Biochemist: The target is a transposase/invertase of the TIGR01784 family from Bacillaceae, and the binder is an antibody Fv with a heavy chain (HC) and a light chain (LC), each numbered sequentially from its first residue.
Target sequence: MLRRKDLLTTTELLEVRKLQNLILGSNSIFKTKRLERRIYEICENAEKRYHEFKGVKNERMDEISRIQDARREGKKEGVKEVVMALRNSGMQLKEISSYTHIDVQELELLLKE
Starting Fv, our first baseline: VH: QVQLQESGPGLVAPSQSLSITCTVSGFSLSRYYMNWVRQPPGKGLEWLGMIGLFDTTKYNSALKSRLSISKDNSKSQVFLKMNSLHTDDTARYYCARADDVTMKYWGQGTTLTVSS VL: DIVLTQSPASLSASVGETVTITCRASGNIDTNLAWYQQKQGKSPQLLVYYASRLEDGVPSRFSGSGSGTQYSLKINSLQPEDFGSYYCQHYDTFPLTFGGGTKLEIK

Predicted starting complex, target first:
């Protein structure tokens, strides 16, 4: 159940700890069960987010590979097209820079052209 | 099928500590509350404590300072520890699984005798 | 802590009779009460939960009732297998507590 604590954000982990402290202080088995359900919901949402991220990451890795190939071949317009597609899918320039090793400033210049 | 089996030392001297293990099968400890209950010879049932889904424990008020309940989900085991034993702790010790909030499944119990 | 007081402590009855066992709580427990049967040398078995709901497989001659601080278990037309000890137990607040028990013996 909590085997994937590594999937929780810092905010989620703090909320789980708060809920666990409320369980310790509870004098009611019924309140305890309600608080435990909230912890399960947080963990389930984190696992769902991980599966969604894993699927998106695999698709993005293919696009990142095409950018690196286009740069190696000197095809600047091919790089621009894939960078725009990644940005349109919601990826930030800092993320694109991290995966492609293209400086954010270079990405900004590429998109202005 | 649901099964619970208690095991313990049988005979222990006063002032020593007790450790009893409840081994379960047919269900996951991560999904059910587990309780410990004891019964002195010829007497009634006494609730000792409970361990919840995220290892939170609740204890009998009179015994809290001497009790510790823990579990290992991967081994399907629940543990009861009791310190500073005295002859009044002589009893049959049960573990029980709660369905919702009531104890539906019980082990057969294990007898502890505290004697010099 | 909620104290449960059962009465009577012991009771003798014949097969075919109807008996009632009572359980009084020292504070309101809002029907959060269970009844258990324990036959000689055996582990307890759940009979009733939420004061009046029969556990699956329990004969309909058993019935529970009550609210607030006053609860009872009624056994109609006693059978030989009904003799043993009966315990009420509350789960309204921690700690959970049992009543002192009622021993039902054959007359």
């Amino acid at each position: 159940m909590l085997r994937r604590k590594d999937l929780l954000t810092t905010t989620e982990l703090l909320e789980v700890r708060k809920l666990q402290n409320l369980i310790l202080g509870s004098n009611s088995i019924f309140k305890t069960k309600r608080l435990e359900r909230r912890i399960y919901e947080i963990c389930e949402n984190a696992e769902k987010r991980y599966h969604e991220f894993k699927g998106v990451k695999n698709e993005r890795m293919d696009e990142i590979s095409r950018i690196q190939d286009a740069r190696r071949e000197g095809k600047k317009e091919g790089v621009k097209e894939v960078v725009m597609a990644l940005r349109n899918s919601g990826m930030q320039l800092k993320e694109i820079s991290s995966y492609t090793h293209i400086d954010v400033q270079e990405l900004e210049l590429l998109l202005k052209e | 099928q649901v099964q619970l089996q208690e095991s313990g030392p049988g005979l222990v001297a006063p002032s020593q500590s007790l450790s009893i293990t409840c081994t379960v099968s047919g269900f996951s400890l991560s999904r059910y509350y587990m309780n410990w209950v004891r019964q002195p010879p010829g007497k009634g049932l006494e609730w000792l404590g409970m361990i919840g889904l995220f290892d939170t424990t609740k204890y009998n008020s009179a015994l809290k300072s001497r009790l510790s309940i823990s579990k290992d989900n991967s081994k399907s085991q629940v543990f009861l520890k009791m310190n500073s034993l005295h002859t009044d702790d002589t009893a049959r010790y049960y573990c029980a699984r709660a369905d919702d909030v009531t104890m539906k499944y019980w082990g057969q119990g294990t007898t502890l005798t505290v004697s010099s | 802590d909620i104290v449960l007081t059962q009465s009577p402590a012991s009771l003798s009855a014949s097969v075919g009779e109807t008996v009632t066992i009572t359980c009084r709580a020292s504070g309101n427990i809002d029907t959060n009460l269970a009844w258990y049967q324990q036959k000689q040398g055996k582990s307890p078995q759940l009979l009733v939960y939420y004061a009046s709901r029969l556990e699956d497989g329990v004969p309909s001659r058993f019935s529970g009732s009550g609210s607030g601080t006053q609860y009872s278990l009624k056994i109609n037309s006693l059978q030989p297998e009904d003799f043993g000890s009966y315990y009420c137990q509350h789960y309204d607040t921690f700690p959970l507590t049992f009543g002192g028990g009622t021993k039902l013996e054959i007359k």
Every structure and every binding effect we discuss is computed, not measured. Take HC Y33G. Tyr33 lies against the target's Ile29, Lys33 and Glu36 and hydrogen-bonds to Glu36. Give me a call: keep, cut, or indifferent?

Structural biologist: Cut; binding is predicted to worsen. Gly33 has no confidently modelled contact with the target. Glycine has no side chain, so the likely reason is that both the aromatic surface and the hydrogen bond go. The baseline keeps Tyr33.

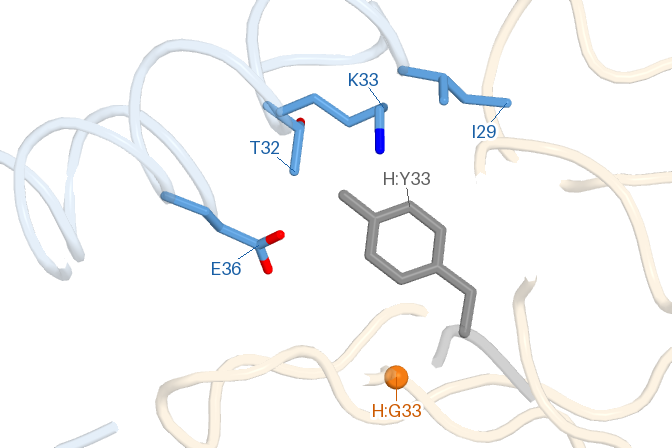
HC Y33G with target residues Ile29, Thr32, Lys33 and Glu36; the old side chain is gray, the new one orange and the target blue. Here and below, any dashes link polar atoms that lie close in one sampled model; a bond that most other predictions lack is treated as absent in the text.

Biochemist: Next, HC G52L. Gly52 only just reaches the target's Glu36. What is the expected affinity change?

Structural biologist: An increase. Leu52 now rests against Glu36, and elsewhere HC Asp100 forms a salt bridge with the target's Lys33. There are losses too: HC Tyr33 leaves Ile29, HC Phe54 leaves Leu2 and LC Phe94 leaves Ser28. The gain probably comes from putting a side chain where there was none. Leu52 joins the baseline.

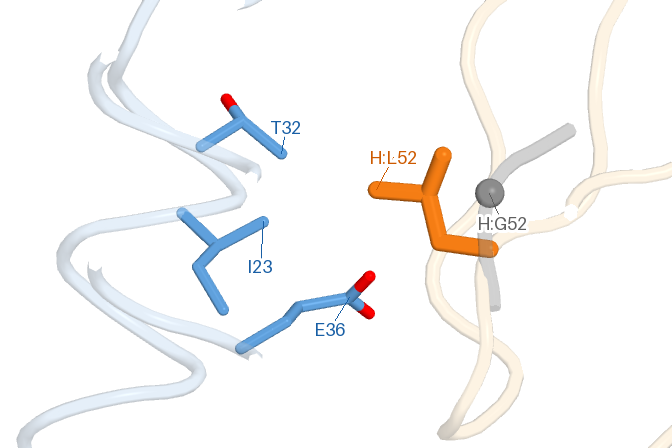
HC G52L with target residues Ile23, Thr32 and Glu36.

Biochemist: Now two changes together, HC M50W and HC F54L. Met50 has only slight contact with the target's Ile29. Phe54 covers Met1, Glu36, Ile39 and Tyr40, and its backbone hydrogen-bonds to Gln20. I need a binder at least as good as the baseline. Does this pair clear that bar?

Structural biologist: No, it is predicted to fall short. Trp50 does gain a real contact with Ile29. Leu54 touches Leu2, Glu36, Ile39 and Tyr40, with its backbone hydrogen bond now going to Glu36, while HC Leu52 loses its hold on Glu36. Leucine is smaller than phenylalanine and not aromatic, which may cost something, but the pair can't be split. Met50 and Phe54 stay.

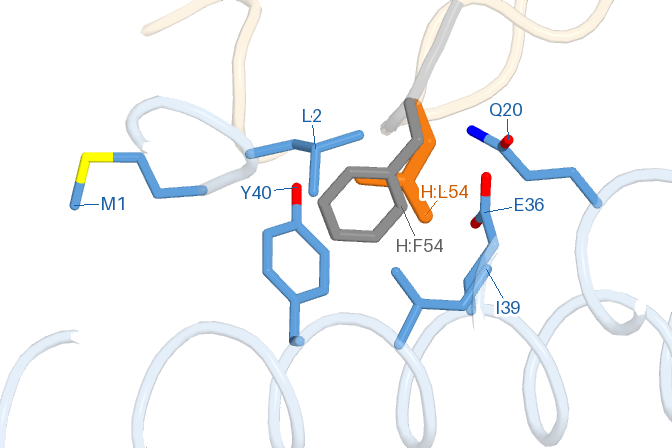
HC F54L with target residues Met1, Leu2, Gln20, Glu36, Ile39 and Tyr40.

Biochemist: Another pair: HC L52E with LC Y91G. Leu52 sits against the target's Glu36, and LC Tyr91 against its Phe30. If you tried both in the binder, what outcome for binding would you anticipate?

Structural biologist: A steep decline, by prediction. Neither Glu52 nor Gly91 has a contact the model is sure of. A second negative charge near Glu36 and the loss of an aromatic ring beside Phe30 are both plausible causes, and this step doesn't say which weighs more. The baseline is unchanged.

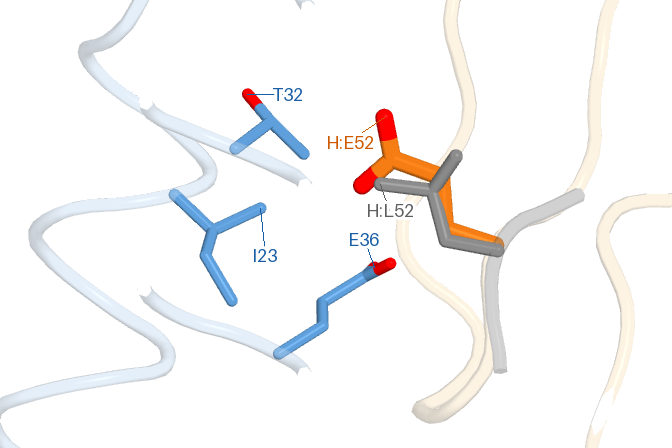
HC L52E with target residues Ile23, Thr32 and Glu36.

Biochemist: HC D55N, then. Asp55 has no steady contact with the target. Keep, cut, or indifferent?

Structural biologist: Indifferent; predicted binding is flat. Asn55 has no steady contact either. The change removes a negative charge at nearly constant size, and that charge seems to matter little here. The baseline keeps Asp55.

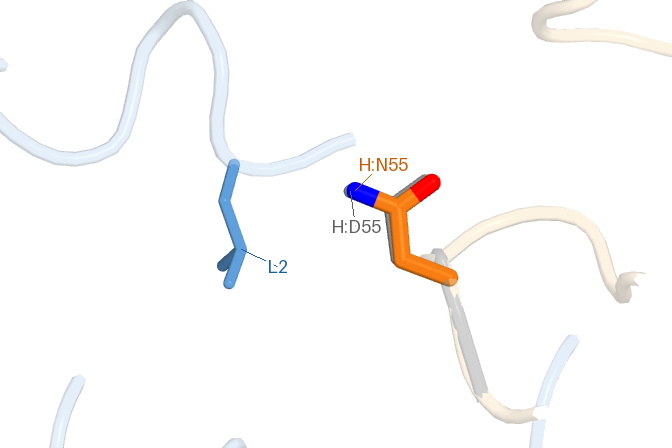
HC D55N with target residue Leu2.

Biochemist: Consider HC R31Y together with HC L52S. Arg31 makes marginal contact with the target's Tyr40, and Leu52 lies on Glu36. What affinity change do you expect?

Structural biologist: A large decrease. Neither Tyr31 nor Ser52 is placed with confidence against the target. Serine is small and polar, so it probably can't replace leucine's nonpolar bulk, though Tyr31 may share the blame. Arg31 and Leu52 remain.

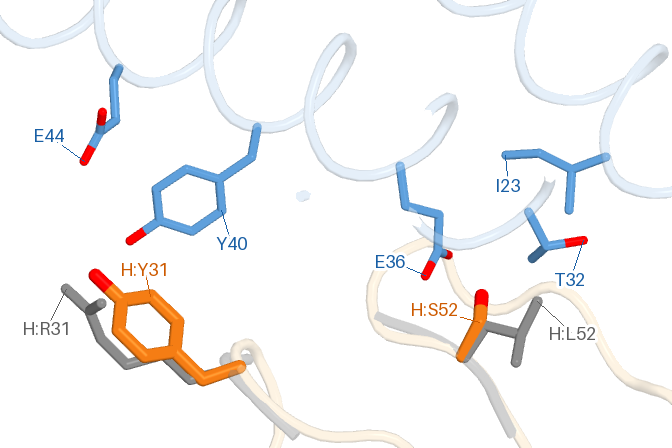
HC R31Y and HC L52S, laid onto the earlier design's pose, with target residues Ile23, Thr32, Glu36, Tyr40 and Glu44.

Biochemist: What about HC L52N with LC D92H? Leu52 has the same Glu36 contact, and LC Asp92 just grazes the target's Asn27, Ser28 and Ile29. Does this variant at least match the baseline?

Structural biologist: No, it is predicted to fall far short. Asn52 and His92 both lack a confident contact. Asparagine is polar where leucine is greasy, which fits the drop, but the histidine could contribute as well. Neither change is carried forward.

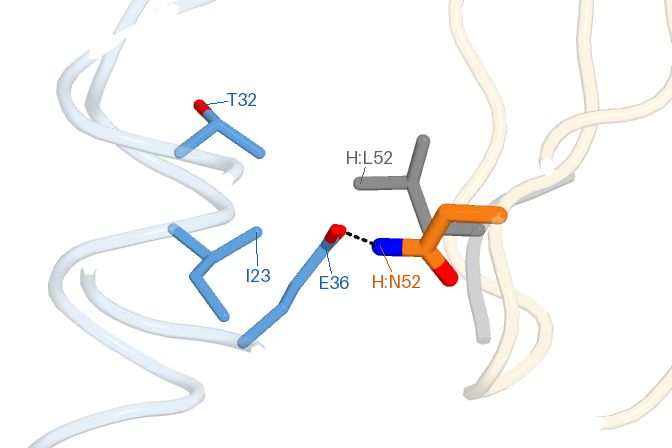
HC L52N with target residues Ile23, Thr32 and Glu36.

Biochemist: A single change on the light chain: F94N. Phe94 covers the target's Asn27, Ile29 and Thr32, and pairs backbone to backbone with Asn27. What outcome for binding would you anticipate?

Structural biologist: A decline, according to the model. Asn94 keeps the backbone pairing with Asn27 but loses the side-chain contacts. HC Val101 also lets go of the target's Phe30. Two gains don't make up for it: HC Phe54 reaches Leu2, and LC Asp92 pairs backbone to backbone with Ile29. The likely cost is the large nonpolar ring. Phe94 stays.

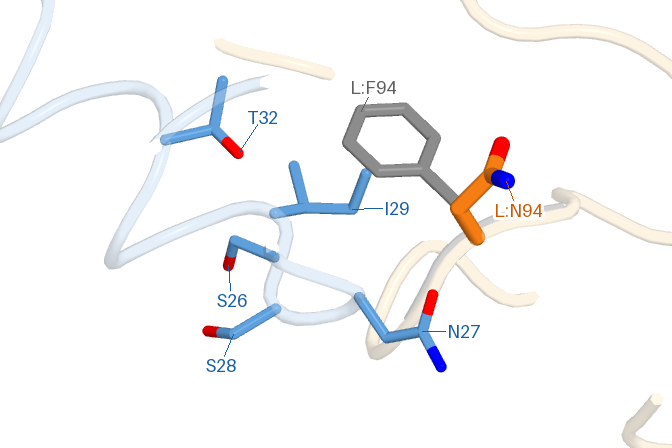
LC F94N with target residues Ser26, Asn27, Ser28, Ile29 and Thr32.

Biochemist: HC M34V and LC L96F, as a pair. Met34 has no steady contact with the target, and LC Leu96 only skims Ile29. Keep, cut, or indifferent?

Structural biologist: Keep; binding is predicted to improve. Phe96 now sits firmly against Ile29, and HC Tyr33 and HC Met50 join it there, while HC Leu52 settles on Thr32. Val34 still has no steady contact. The larger phenylalanine plausibly gives Ile29 more nonpolar cover, but Val34's share is unknown. Both changes enter the baseline.

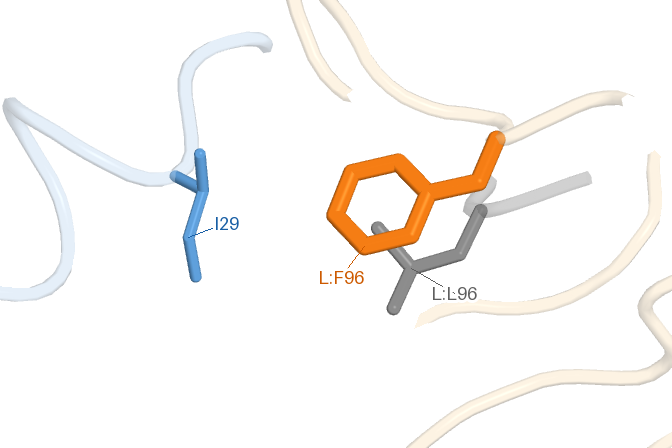
LC L96F with target residue Ile29.

Biochemist: On that new baseline, HC A98T and HC T102A. Neither Ala98 nor Thr102 has a steady contact with the target. What is the expected affinity change?

Structural biologist: An increase. Thr98 merely brushes Ile29, and Ala102 touches nothing steadily. Around them, the HC Ser30 backbone hydrogen-bonds to the target's Tyr40, HC Tyr33 adds a hydrogen bond to Thr32, and HC Leu53 reaches Tyr40. Against that, HC Arg31 drops its hydrogen bond to Tyr40, and HC Met50 and HC Val101 leave Ile29. These mixed shifts don't clearly explain the gain. Thr98 and Ala102 both join the baseline.

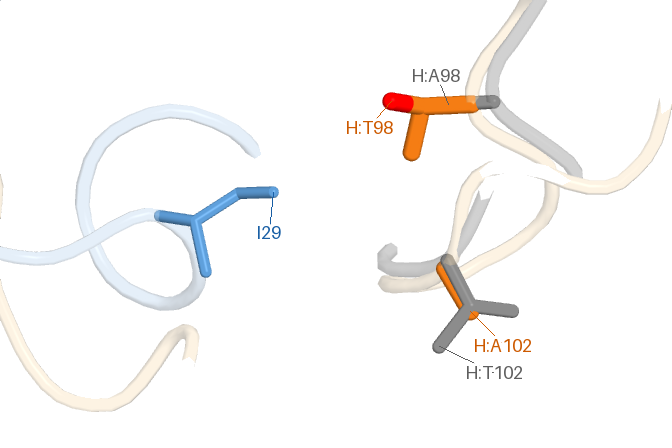
HC A98T and HC T102A with target residue Ile29.

Biochemist: Now HC S30N with HC L53W. The Ser30 backbone hydrogen-bonds to the target's Tyr40. Leu53 lies on Glu36 and Tyr40, and its backbone bonds to Met1 and Glu36. Does the pair clear the bar?

Structural biologist: Yes, it matches the baseline, by prediction, without surpassing it. Asn30 sits loosely near Arg3. Trp53 keeps the backbone bond to Glu36 and covers Glu36 and Arg37, but gives up Met1 and Tyr40. Elsewhere, HC Tyr33 bonds to the Thr32 backbone, HC Leu52 returns to Glu36 and HC Asp55 meets Met1. Gains and losses may simply cancel. With no advantage, neither change is adopted.

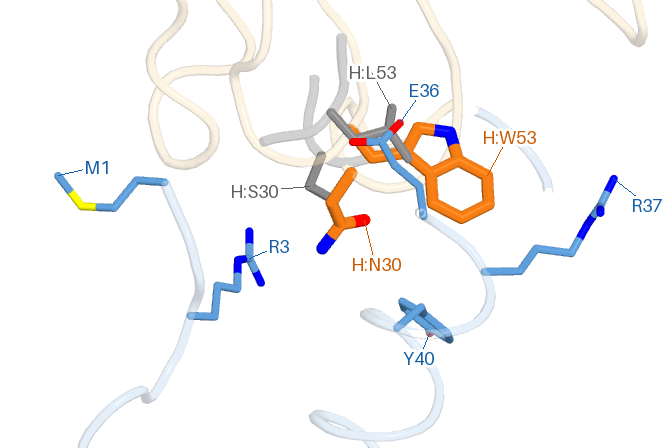
HC L53W and HC S30N with target residues Met1, Arg3, Glu36, Arg37 and Tyr40.

Biochemist: LC Y91M, on its own. Tyr91 rests against the target's Phe30. If you tried it, what would you anticipate for binding?

Structural biologist: A sharp decline, as modelled. Met91 has only faint contact with Ile29 and Phe30. HC Ser30 and HC Leu53 lose Tyr40, and HC Tyr33 loses its bond to Thr32, though HC Arg31 bonds to Tyr40 and HC Leu52 touches Glu36. Methionine is nonpolar and fairly large but not aromatic, so the ring itself probably matters beside Phe30. Tyr91 stays.

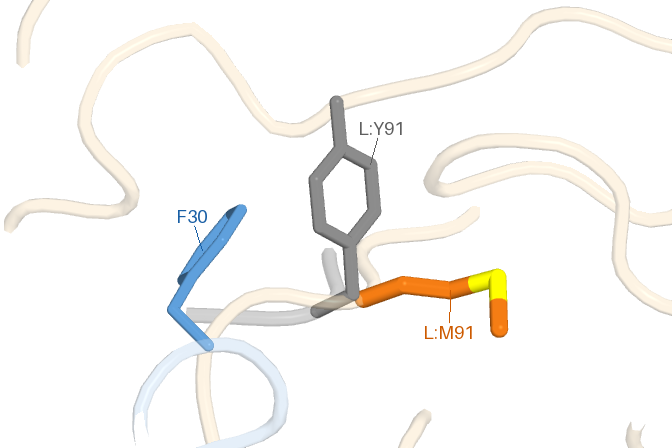
LC Y91M with target residue Phe30.

Biochemist: Then LC Y50M with LC Y91D. Both tyrosines contact Phe30 on the target. Keep, cut, or indifferent?

Structural biologist: Cut; binding is predicted to worsen greatly. Met50 has no steady contact and Asp91 only a weak one with Ile29 and Phe30. HC Val101 also leaves Phe30, and HC Tyr33 loses its bond to Thr32. Removing two aromatic rings from around Phe30 is the likely problem, with the shares unresolved. Both tyrosines remain.

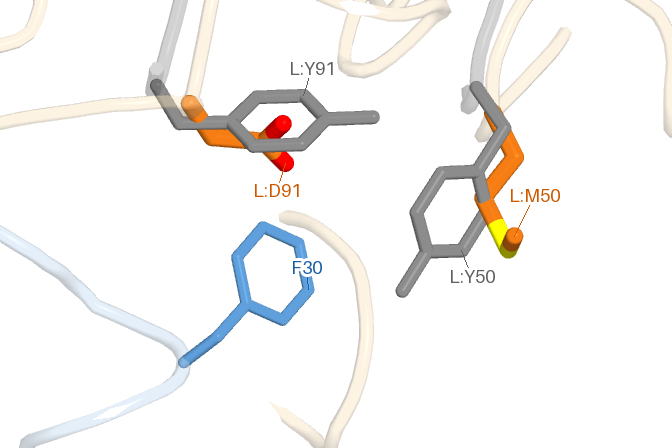
LC Y91D and LC Y50M with target residue Phe30.

Biochemist: HC D100E and LC N32F. The Asp100 backbone hydrogen-bonds to the target's Lys33, and LC Asn32 sits against Phe30. What affinity change do you expect?

Structural biologist: A decrease. Yet Glu100 keeps the backbone bond to Lys33, and Phe32 still touches Phe30, so the contacts don't explain the loss. Both new side chains are larger, and crowding is possible but unproven. The baseline keeps Asp100 and Asn32.

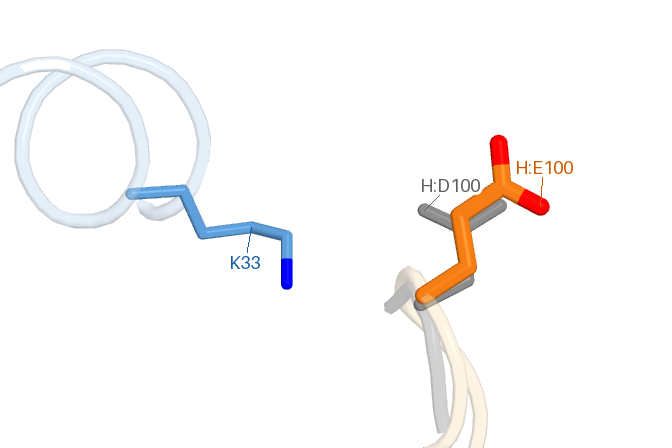
HC D100E with target residue Lys33.

Biochemist: And LC Y91E with LC F96L? Tyr91 lies on the target's Phe30, and Phe96 on Ile29. Is the variant at least as good as the baseline?

Structural biologist: No, it is predicted to fall far short. Glu91 has just a trace of contact with Ile29, while Leu96 still holds Ile29. HC Tyr33 loses Ile29 and Thr32, and the HC Ser30 backbone loses Tyr40. New contacts from HC Leu52 to Glu36, LC Phe94 to Thr32 and the LC Asp92 backbone to Ile29 don't compensate. A charged, non-aromatic side chain probably suits Phe30 poorly, though F96L may add to the loss. Neither change is kept.

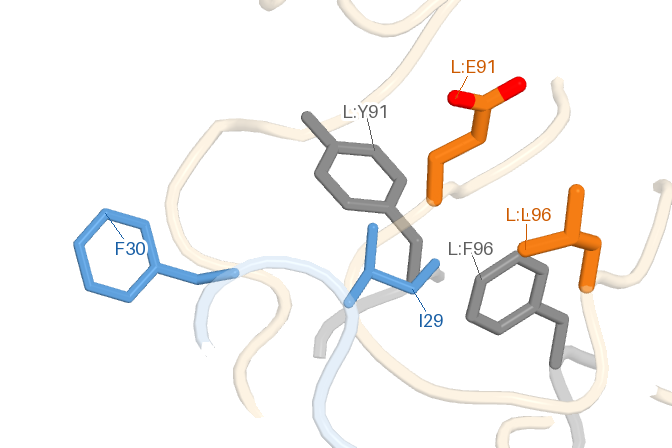
LC Y91E and LC F96L with target residues Ile29 and Phe30.

Biochemist: So which design stands as the overall best?

Structural biologist: The baseline from the HC A98T and T102A step. It carries HC M34V, G52L, A98T and T102A plus LC L96F, and it is predicted to bind far better than the start, with moderate confidence in the modelled interface.
Best design: VH: QVQLQESGPGLVAPSQSLSITCTVSGFSLSRYYVNWVRQPPGKGLEWLGMILLFDTTKYNSALKSRLSISKDNSKSQVFLKMNSLHTDDTARYYCARTDDVAMKYWGQGTTLTVSS VL: DIVLTQSPASLSASVGETVTITCRASGNIDTNLAWYQQKQGKSPQLLVYYASRLEDGVPSRFSGSGSGTQYSLKINSLQPEDFGSYYCQHYDTFPFTFGGGTKLEIK

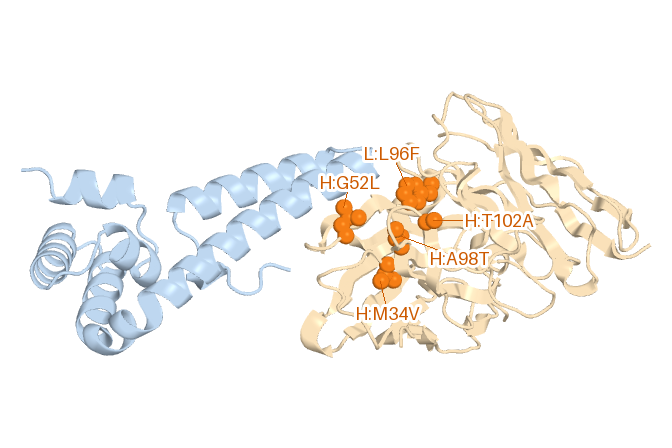
The whole final complex, with the target pale blue, the binder pale orange and the side chains that differ from the start shown as orange spheres.

Biochemist: What does this target want from a binder?

Structural biologist: The predictions favor aromatic side chains around the target's Phe30 and Ile29. LC Tyr91 is the clearest case: methionine alone is costly there, and glycine, aspartate and glutamate all appear in pairs that fall steeply. LC Tyr50 also meets Phe30, but was only changed alongside Tyr91. Keep LC Phe94, whose ring matters beyond its backbone bond, and favor LC Phe96 over leucine, with the caution that it was never tested alone.

On the heavy chain, keep Tyr33, which combines aromatic surface with hydrogen bonding near Glu36. At position 52, leucine beats glycine outright; glutamate, serine and asparagine look poor, though each came with a second change. Phe54 is a sensible default over Leu2, Ile39 and Tyr40, but its test was paired too. Lys58, whose side chain hydrogen-bonds to the backbone of Ile23, Leu24 and Ser26, is untested and worth leaving alone.

There is freedom at HC Asp55, where asparagine is neutral, and apparently at HC 30 and 53, where asparagine and tryptophan together hold level. Avoid stripping side chains to glycine at HC 33, and avoid non-aromatic residues at LC 91. Be wary of enlarging HC Asp100 and LC Asn32 together: the contacts survive, but predicted binding still drops.